Client: The target is the Hpt domain protein from Oleidesulfovibrio alaskensis: MSCIDYPRLRNKFGNEDTVRKILTIFMSDFDERLLRMSTMYSRDSRTELYRSAHALKGVAGTIYATGLQHCAASLEQAAMTQGAAESLLQKAWENLETEARCLRHEVSLFLS

The starting minibinder is: SERDDVLELAALLVTLAEAVARRARGRSPRIVRQAEALVERAHRVEAAVRAGEDPERSRRRLIEIKDQLLQLIDELERLQ

Predicted structure:
């Protein structure tokens, strides 16, 4: 199962060259966002992490990245709940990192 | 639905225009200003659709925003 619904994205923009330009911009912005979120996670800044996960959930939805969207939603939930087990937060973060690696790899192949 | 499709396009254009503005920061103040204007315009279309504007009219407005955004992306790439 692909990380992005490329046919649906292509239908919005009409051609593959446009989709390539869009994904290039998106991935550059996503890498910076993930770096900032990693810092929030390592500092146990749960309120900032919750807000960033919420924003990422919305952004992932806009490019039809369903797996990323689900990972962001799980992280949002884990970070939002006061007193949530550290293992729950850690698992949600690890799942997000795994999805991000898959997404980065898949999009790099699509762009090559 | 047509309304949902238009709202999805508006959200995508906001996401992309914000990314263009962030990447242009420190490189081209003009591209930053133009991308930020596109963000605001896309938000206005989104609000209009939620308030009941005809989705076809809204879609035409978003296509104009999309075309301008793609032009900014091309310009930003040439700065690299």

Consultant: Every structure and every effect on binding here comes from calculation, not experiment.

Client: What does the binder substitution Arg22Tyr do?

Consultant: Predicted affinity is much lower. Arg22, on the first helix, forms a salt bridge with target Asp29, despite lying near the target's positive Arg33. Tyrosine cannot supply that charge pairing, and the design has no reliable modelled placement.

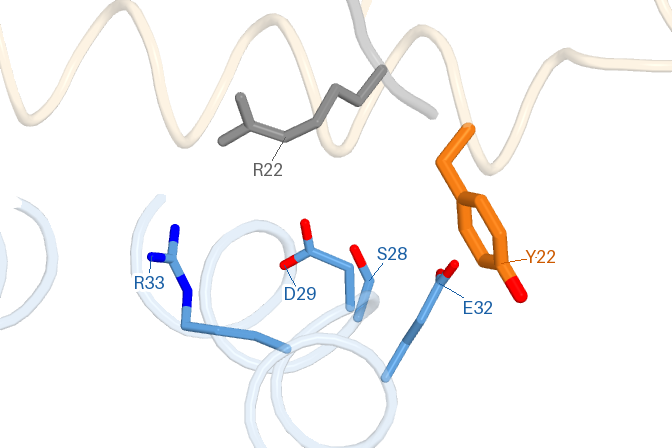
Arg22Tyr near target Asp29 and Arg33, with the old side chain gray, the new one orange and target residues blue. Each close-up shows one of several predicted models, with close polar atoms joined by dashes; the description keeps to bonds found in a majority of the models.

Client: And Leu12Ile, on the same helix?

Consultant: Predicted affinity is essentially unchanged, so the starting design remains the incumbent. Isoleucine keeps leucine's contacts with target Phe13 and Thr62 and adds Lys12. Binder Glu8 and Leu9 gain contacts, while binder Thr15 loses its hydrogen bond to target Thr62.

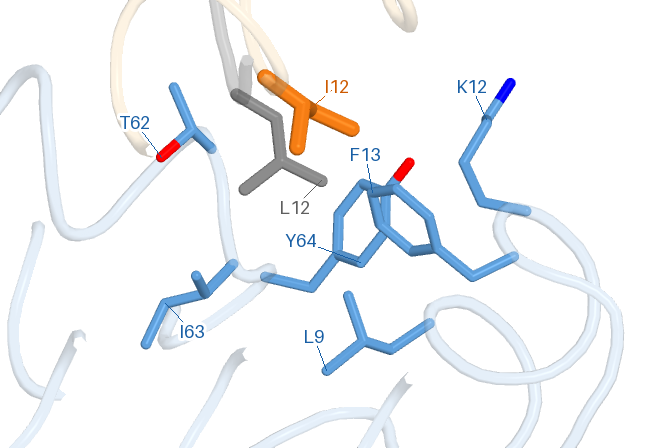
Leu12Ile beside target Lys12, Phe13 and Thr62.

Client: What about Ala19His?

Consultant: The calculation strongly disfavors it. Ala19, also on the first helix, rests against target Asp29. With histidine no dependable complex emerges, so I can only infer that a polar ring suits this spot poorly.

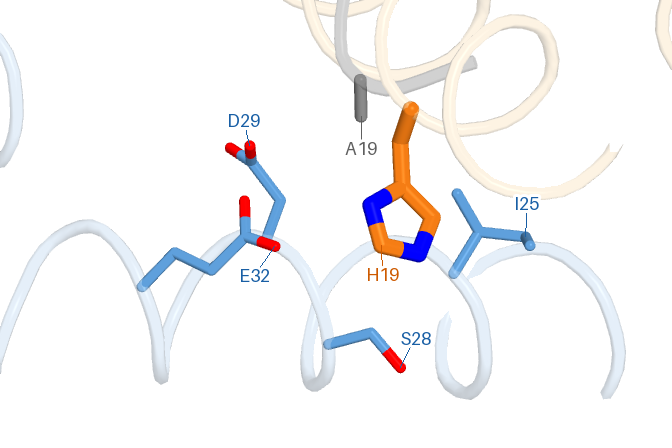
Ala19His near target Ile25, Ser28 and Asp29.

Client: One helical turn along, how does Arg23Asn fare?

Consultant: It is expected to be a much weaker binder. Arg23 lies against target Ser28. Asparagine hydrogen-bonds to that serine, but the binder shifts, losing Leu13's contact with target Phe13 and Thr15's hydrogen bond. The new bond apparently cannot make up for the long side chain.

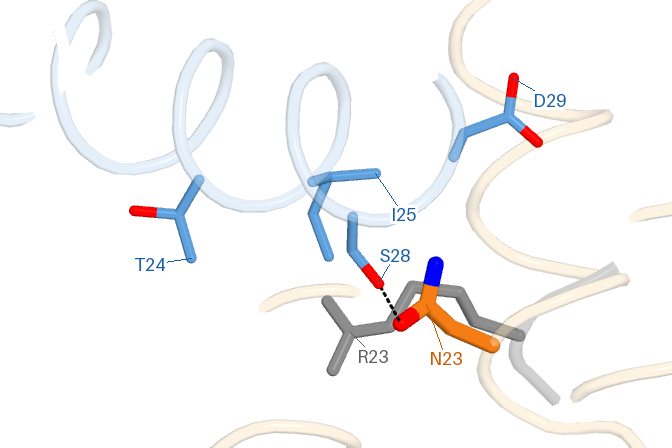
Arg23Asn beside target Ile25, Ser28 and Asp29.

Client: On the third helix, what happens with Lys66Asn?

Consultant: Predicted affinity is far lower. Lys66 leans on target Phe13, an aromatic partner suited to lysine's long hydrocarbon stem. Asparagine may be too short to reach, though the design's position on the target is too uncertain to tell.

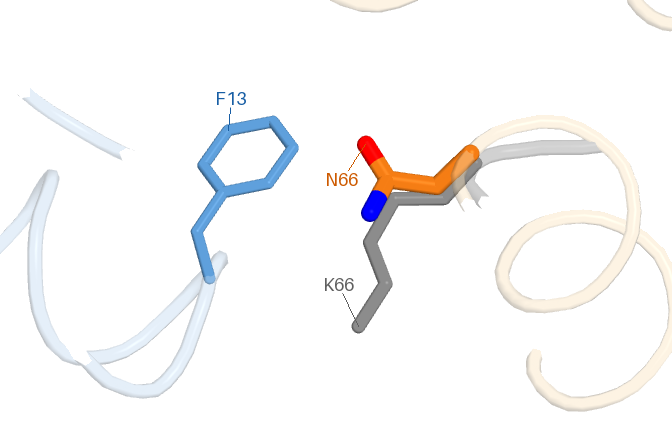
Lys66Asn, laid onto the earlier design's pose, near target Phe13.

Client: And Arg23Ser?

Consultant: This design is disfavored by the calculation. Arginine's contact with target Ser28 goes, and serine only grazes target Ile25. Both short polar replacements fall behind, which suggests that reach matters here.

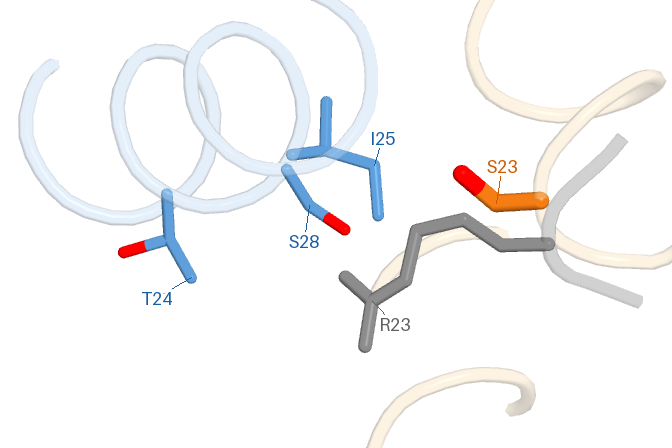
Arg23Ser near target Thr24, Ile25 and Ser28.

Client: What does Ala19Ile do?

Consultant: Predicted affinity is higher, and this design becomes the incumbent. Where alanine meets only target Asp29, isoleucine also reaches Ile25 and Phe26, plausibly covering hydrophobic surface that was left open. Binder Leu16 gains contact with target Phe13 and binder Arg23 with Asp29, although binder Ile73 loses touch with Ile25.

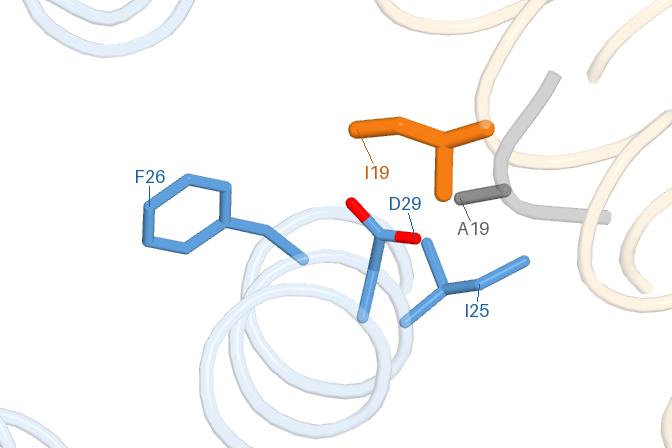
Ala19Ile against target Ile25, Phe26 and Asp29.

Client: With Ile19 carried forward, how about Leu13Tyr on the first helix?

Consultant: A weaker binder is expected. Tyrosine touches target Phe13 just as leucine does, but binder Leu12 loses target Lys12, binder Lys66 loses Phe13, and Thr15's hydrogen bond goes. The larger ring may unsettle its neighbors.

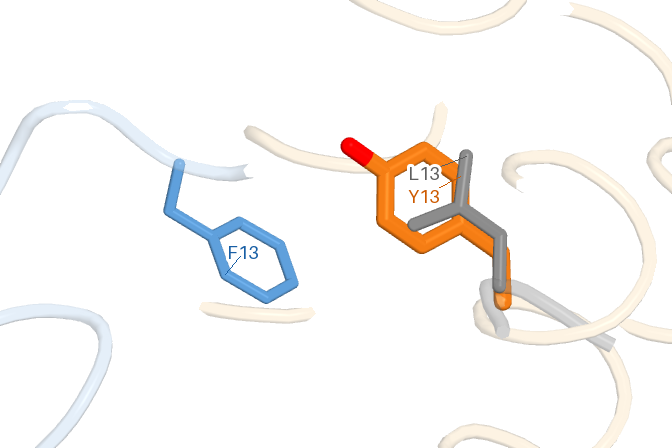
Leu13Tyr beside target Phe13.

Client: What if the charge is reversed with Arg22Glu?

Consultant: Predicted affinity is lower than the incumbent's. The salt bridge to target Asp29 disappears, and glutamate finds no lasting partner, even with target Arg33 nearby. Thr15's hydrogen bond and Ile19's contact with target Phe26 also go. Taken with the tyrosine design, this suggests that pairing with Asp29 matters more than avoiding Arg33.

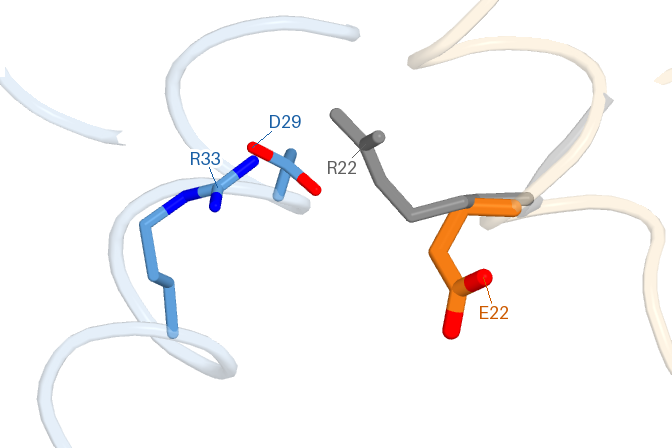
Arg22Glu near target Asp29 and Arg33.

Client: And Leu12Trp?

Consultant: The calculation disfavors it heavily. In the incumbent, Leu12 sits among target Leu9, Lys12, Phe13 and Ile63. Tryptophan trades Leu9 and Ile63 for Ile22 and Thr62, hydrogen-bonding to the latter's backbone. Meanwhile binder Leu13 loses target Phe13, Ile19 loses Phe26, and Thr15 loses its hydrogen bond. The ring is probably too bulky.

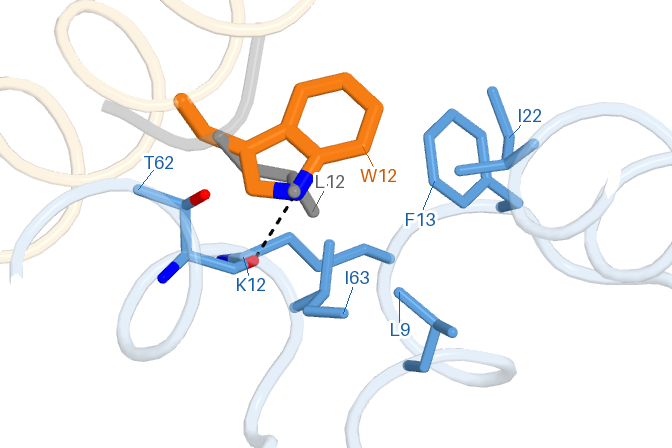
Leu12Trp among target Leu9, Lys12, Phe13, Ile22, Thr62 and Ile63.

Client: How does Leu13Phe compare?

Consultant: It is expected to bind more weakly. Phenylalanine keeps leucine's contact with target Phe13, but Thr15's hydrogen bond and Ile19's contact with target Phe26 are lost. Since both aromatic replacements are disfavored, ring shape or size is a likelier cause than tyrosine's hydroxyl.

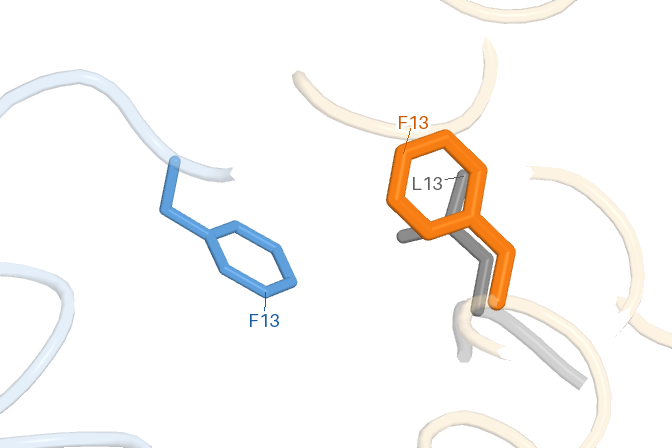
Leu13Phe beside target Phe13.

Client: What about Ile19Arg?

Consultant: Predicted affinity is far lower, and the model cannot settle on a bound arrangement. Arginine could in principle pair with target Asp29, but isoleucine also covers Ile25 and Phe26. As with histidine, a large polar group seems ill suited to that hydrophobic patch.

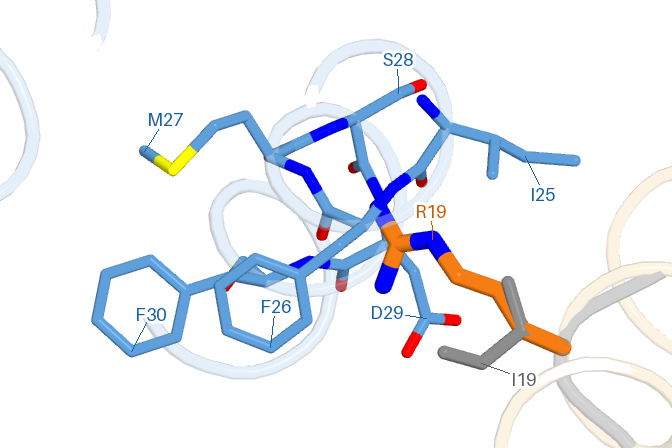
Ile19Arg, laid onto the earlier design's pose, near target Ile25, Phe26 and Asp29.

Client: And Thr15His, on the first helix?

Consultant: That design is disfavored. Threonine touches target Val59 and hydrogen-bonds to Thr62. Histidine touches both and adds Gly58, but without the hydrogen bond. The ring may fit less well than a compact side chain.

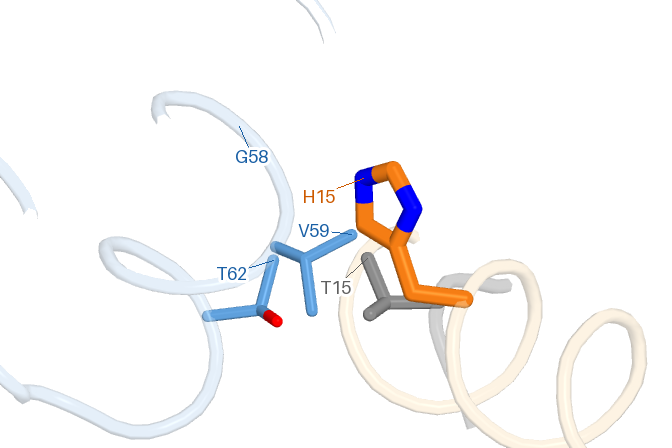
Thr15His against target Gly58, Val59 and Thr62.

Client: Near the start of that helix, what does Glu8Phe do?

Consultant: Expect a much weaker binder. In the incumbent, Glu8 forms salt bridges with target Arg8 and Lys12 and a hydrogen bond with Tyr64, in a target loop. Phenylalanine rests on Lys12, Thr62 and Tyr64 but can make none of those bonds. Binder Leu13, Thr15 and Ile19 lose interactions too.

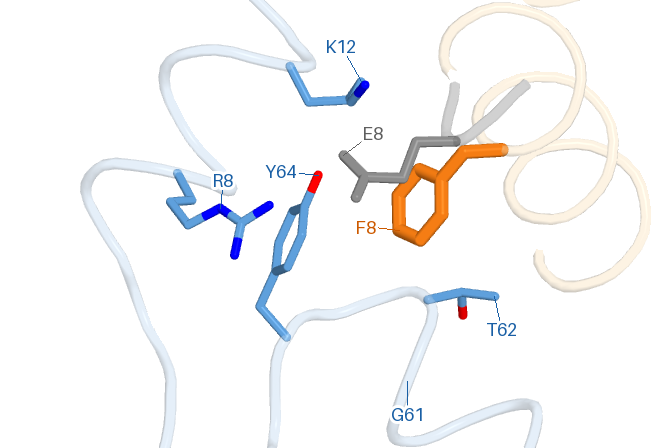
Glu8Phe near target Arg8, Lys12, Thr62 and Tyr64.

Client: And the smaller Glu8Val?

Consultant: Predicted affinity is again much lower. Valine only brushes target Lys12 and Tyr64, and binder Leu12, Thr15 and Ile19 each lose an interaction. With a small hydrophobic residue also disfavored, the missing carboxylate looks more important than bulk.

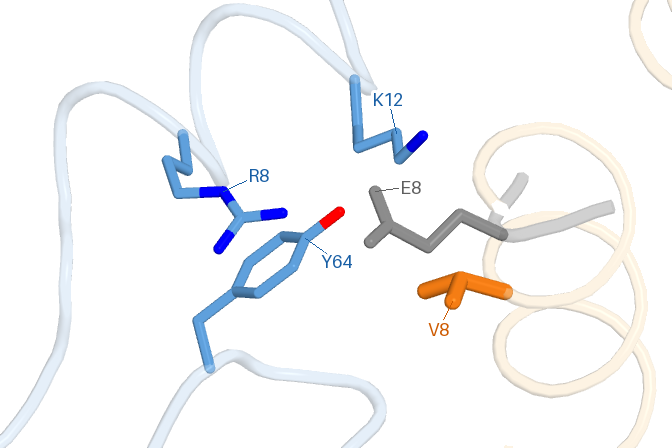
Glu8Val near target Arg8, Lys12 and Tyr64.

Client: What about Glu8Arg?

Consultant: It too is strongly disfavored by the calculation. Arginine lies against target Tyr64, but the salt bridges are gone, as is Thr15's hydrogen bond, and it brings positive charge toward target Arg8 and Lys12. All the replacements here point to a preference for an acid.

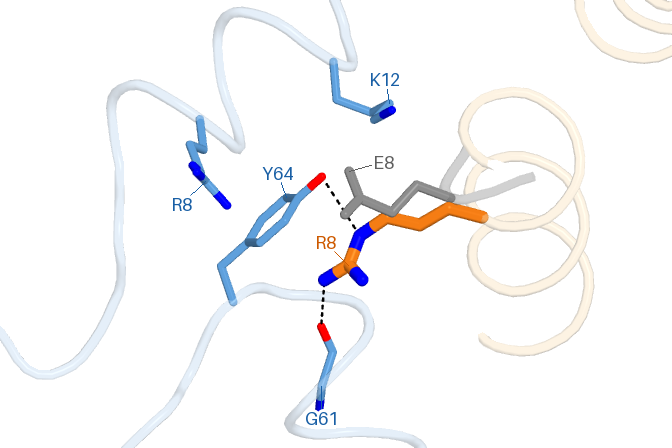
Glu8Arg near target Arg8, Lys12 and Tyr64.

Client: How does Leu12Ser fare?

Consultant: It is expected to be a stronger binder, and becomes the incumbent. Serine gives up leucine's contacts with target Leu9 and Ile63, keeps Lys12 and Phe13, and hydrogen-bonds to Lys12. Binder Leu9 now reaches target Phe13, binder Leu16 reaches Thr62, and binder Lys66 hydrogen-bonds to Phe13's backbone. These gains seem to outweigh losing Glu8's salt bridge to target Arg8, Leu13's contact with Phe13 and Thr15's hydrogen bond. A small side chain may let its neighbors settle closer, consistent with isoleucine changing little and tryptophan being disfavored.

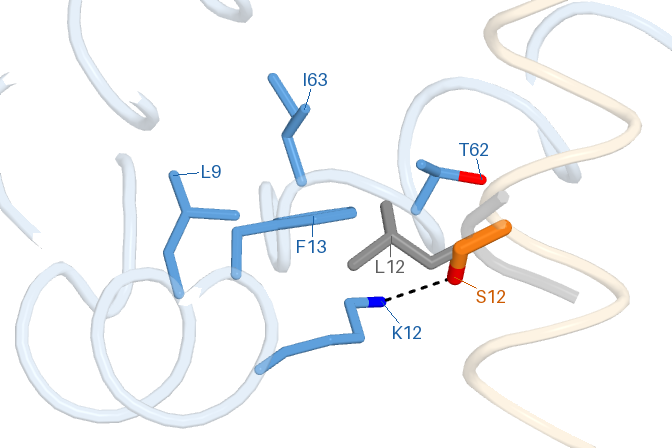
Leu12Ser beside target Lys12, Phe13 and Thr62.

Client: Which design is best overall?

Consultant: The one carrying Ala19Ile and Leu12Ser. Its predicted affinity is far higher than the starting design's, and its interface is modelled with confidence: SERDDVLELAASLVTLAEIVARRARGRSPRIVRQAEALVERAHRVEAAVRAGEDPERSRRRLIEIKDQLLQLIDELERLQ

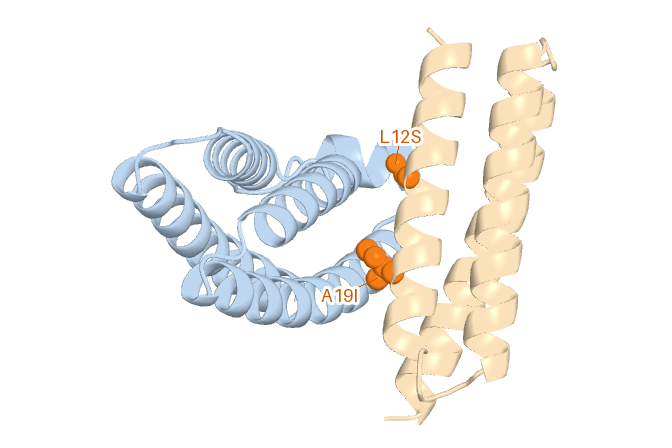
The final complex, with the target pale blue, the binder pale orange and side chains that differ from the start as orange spheres.

Client: So what does this target want from a binder?

Consultant: The predictions favor a first helix with a hydrophobic middle and charged residues on either side. At one end, binder position 8 wants an acid, for target Lys12 and Tyr64, and position 12 does best with a small hydrogen-bonding side chain. In the middle, a compact Thr15 meets target Val59 and Thr62, though its hydrogen bond appears dispensable, since the best design lacks it. Position 19 wants a branched hydrophobic residue against target Ile25. At the other end, arginines are favored: Arg22 for target Asp29, and Arg23 for Ser28 and, in the final design, a salt bridge with Glu32. On the third helix, the long Lys66 reaches target Phe13.

Other contacts are modelled but untested by substitution: binder Leu9 and Leu16 at target Phe13, Val20 and Ile73 at Ile25, and Leu70 and Asp74 at Lys21.

The calculations argue against removing the charge at binder position 8 or 22, shortening 23 or 66, placing rings at 12, 13 or 15, and putting a large polar residue at 19.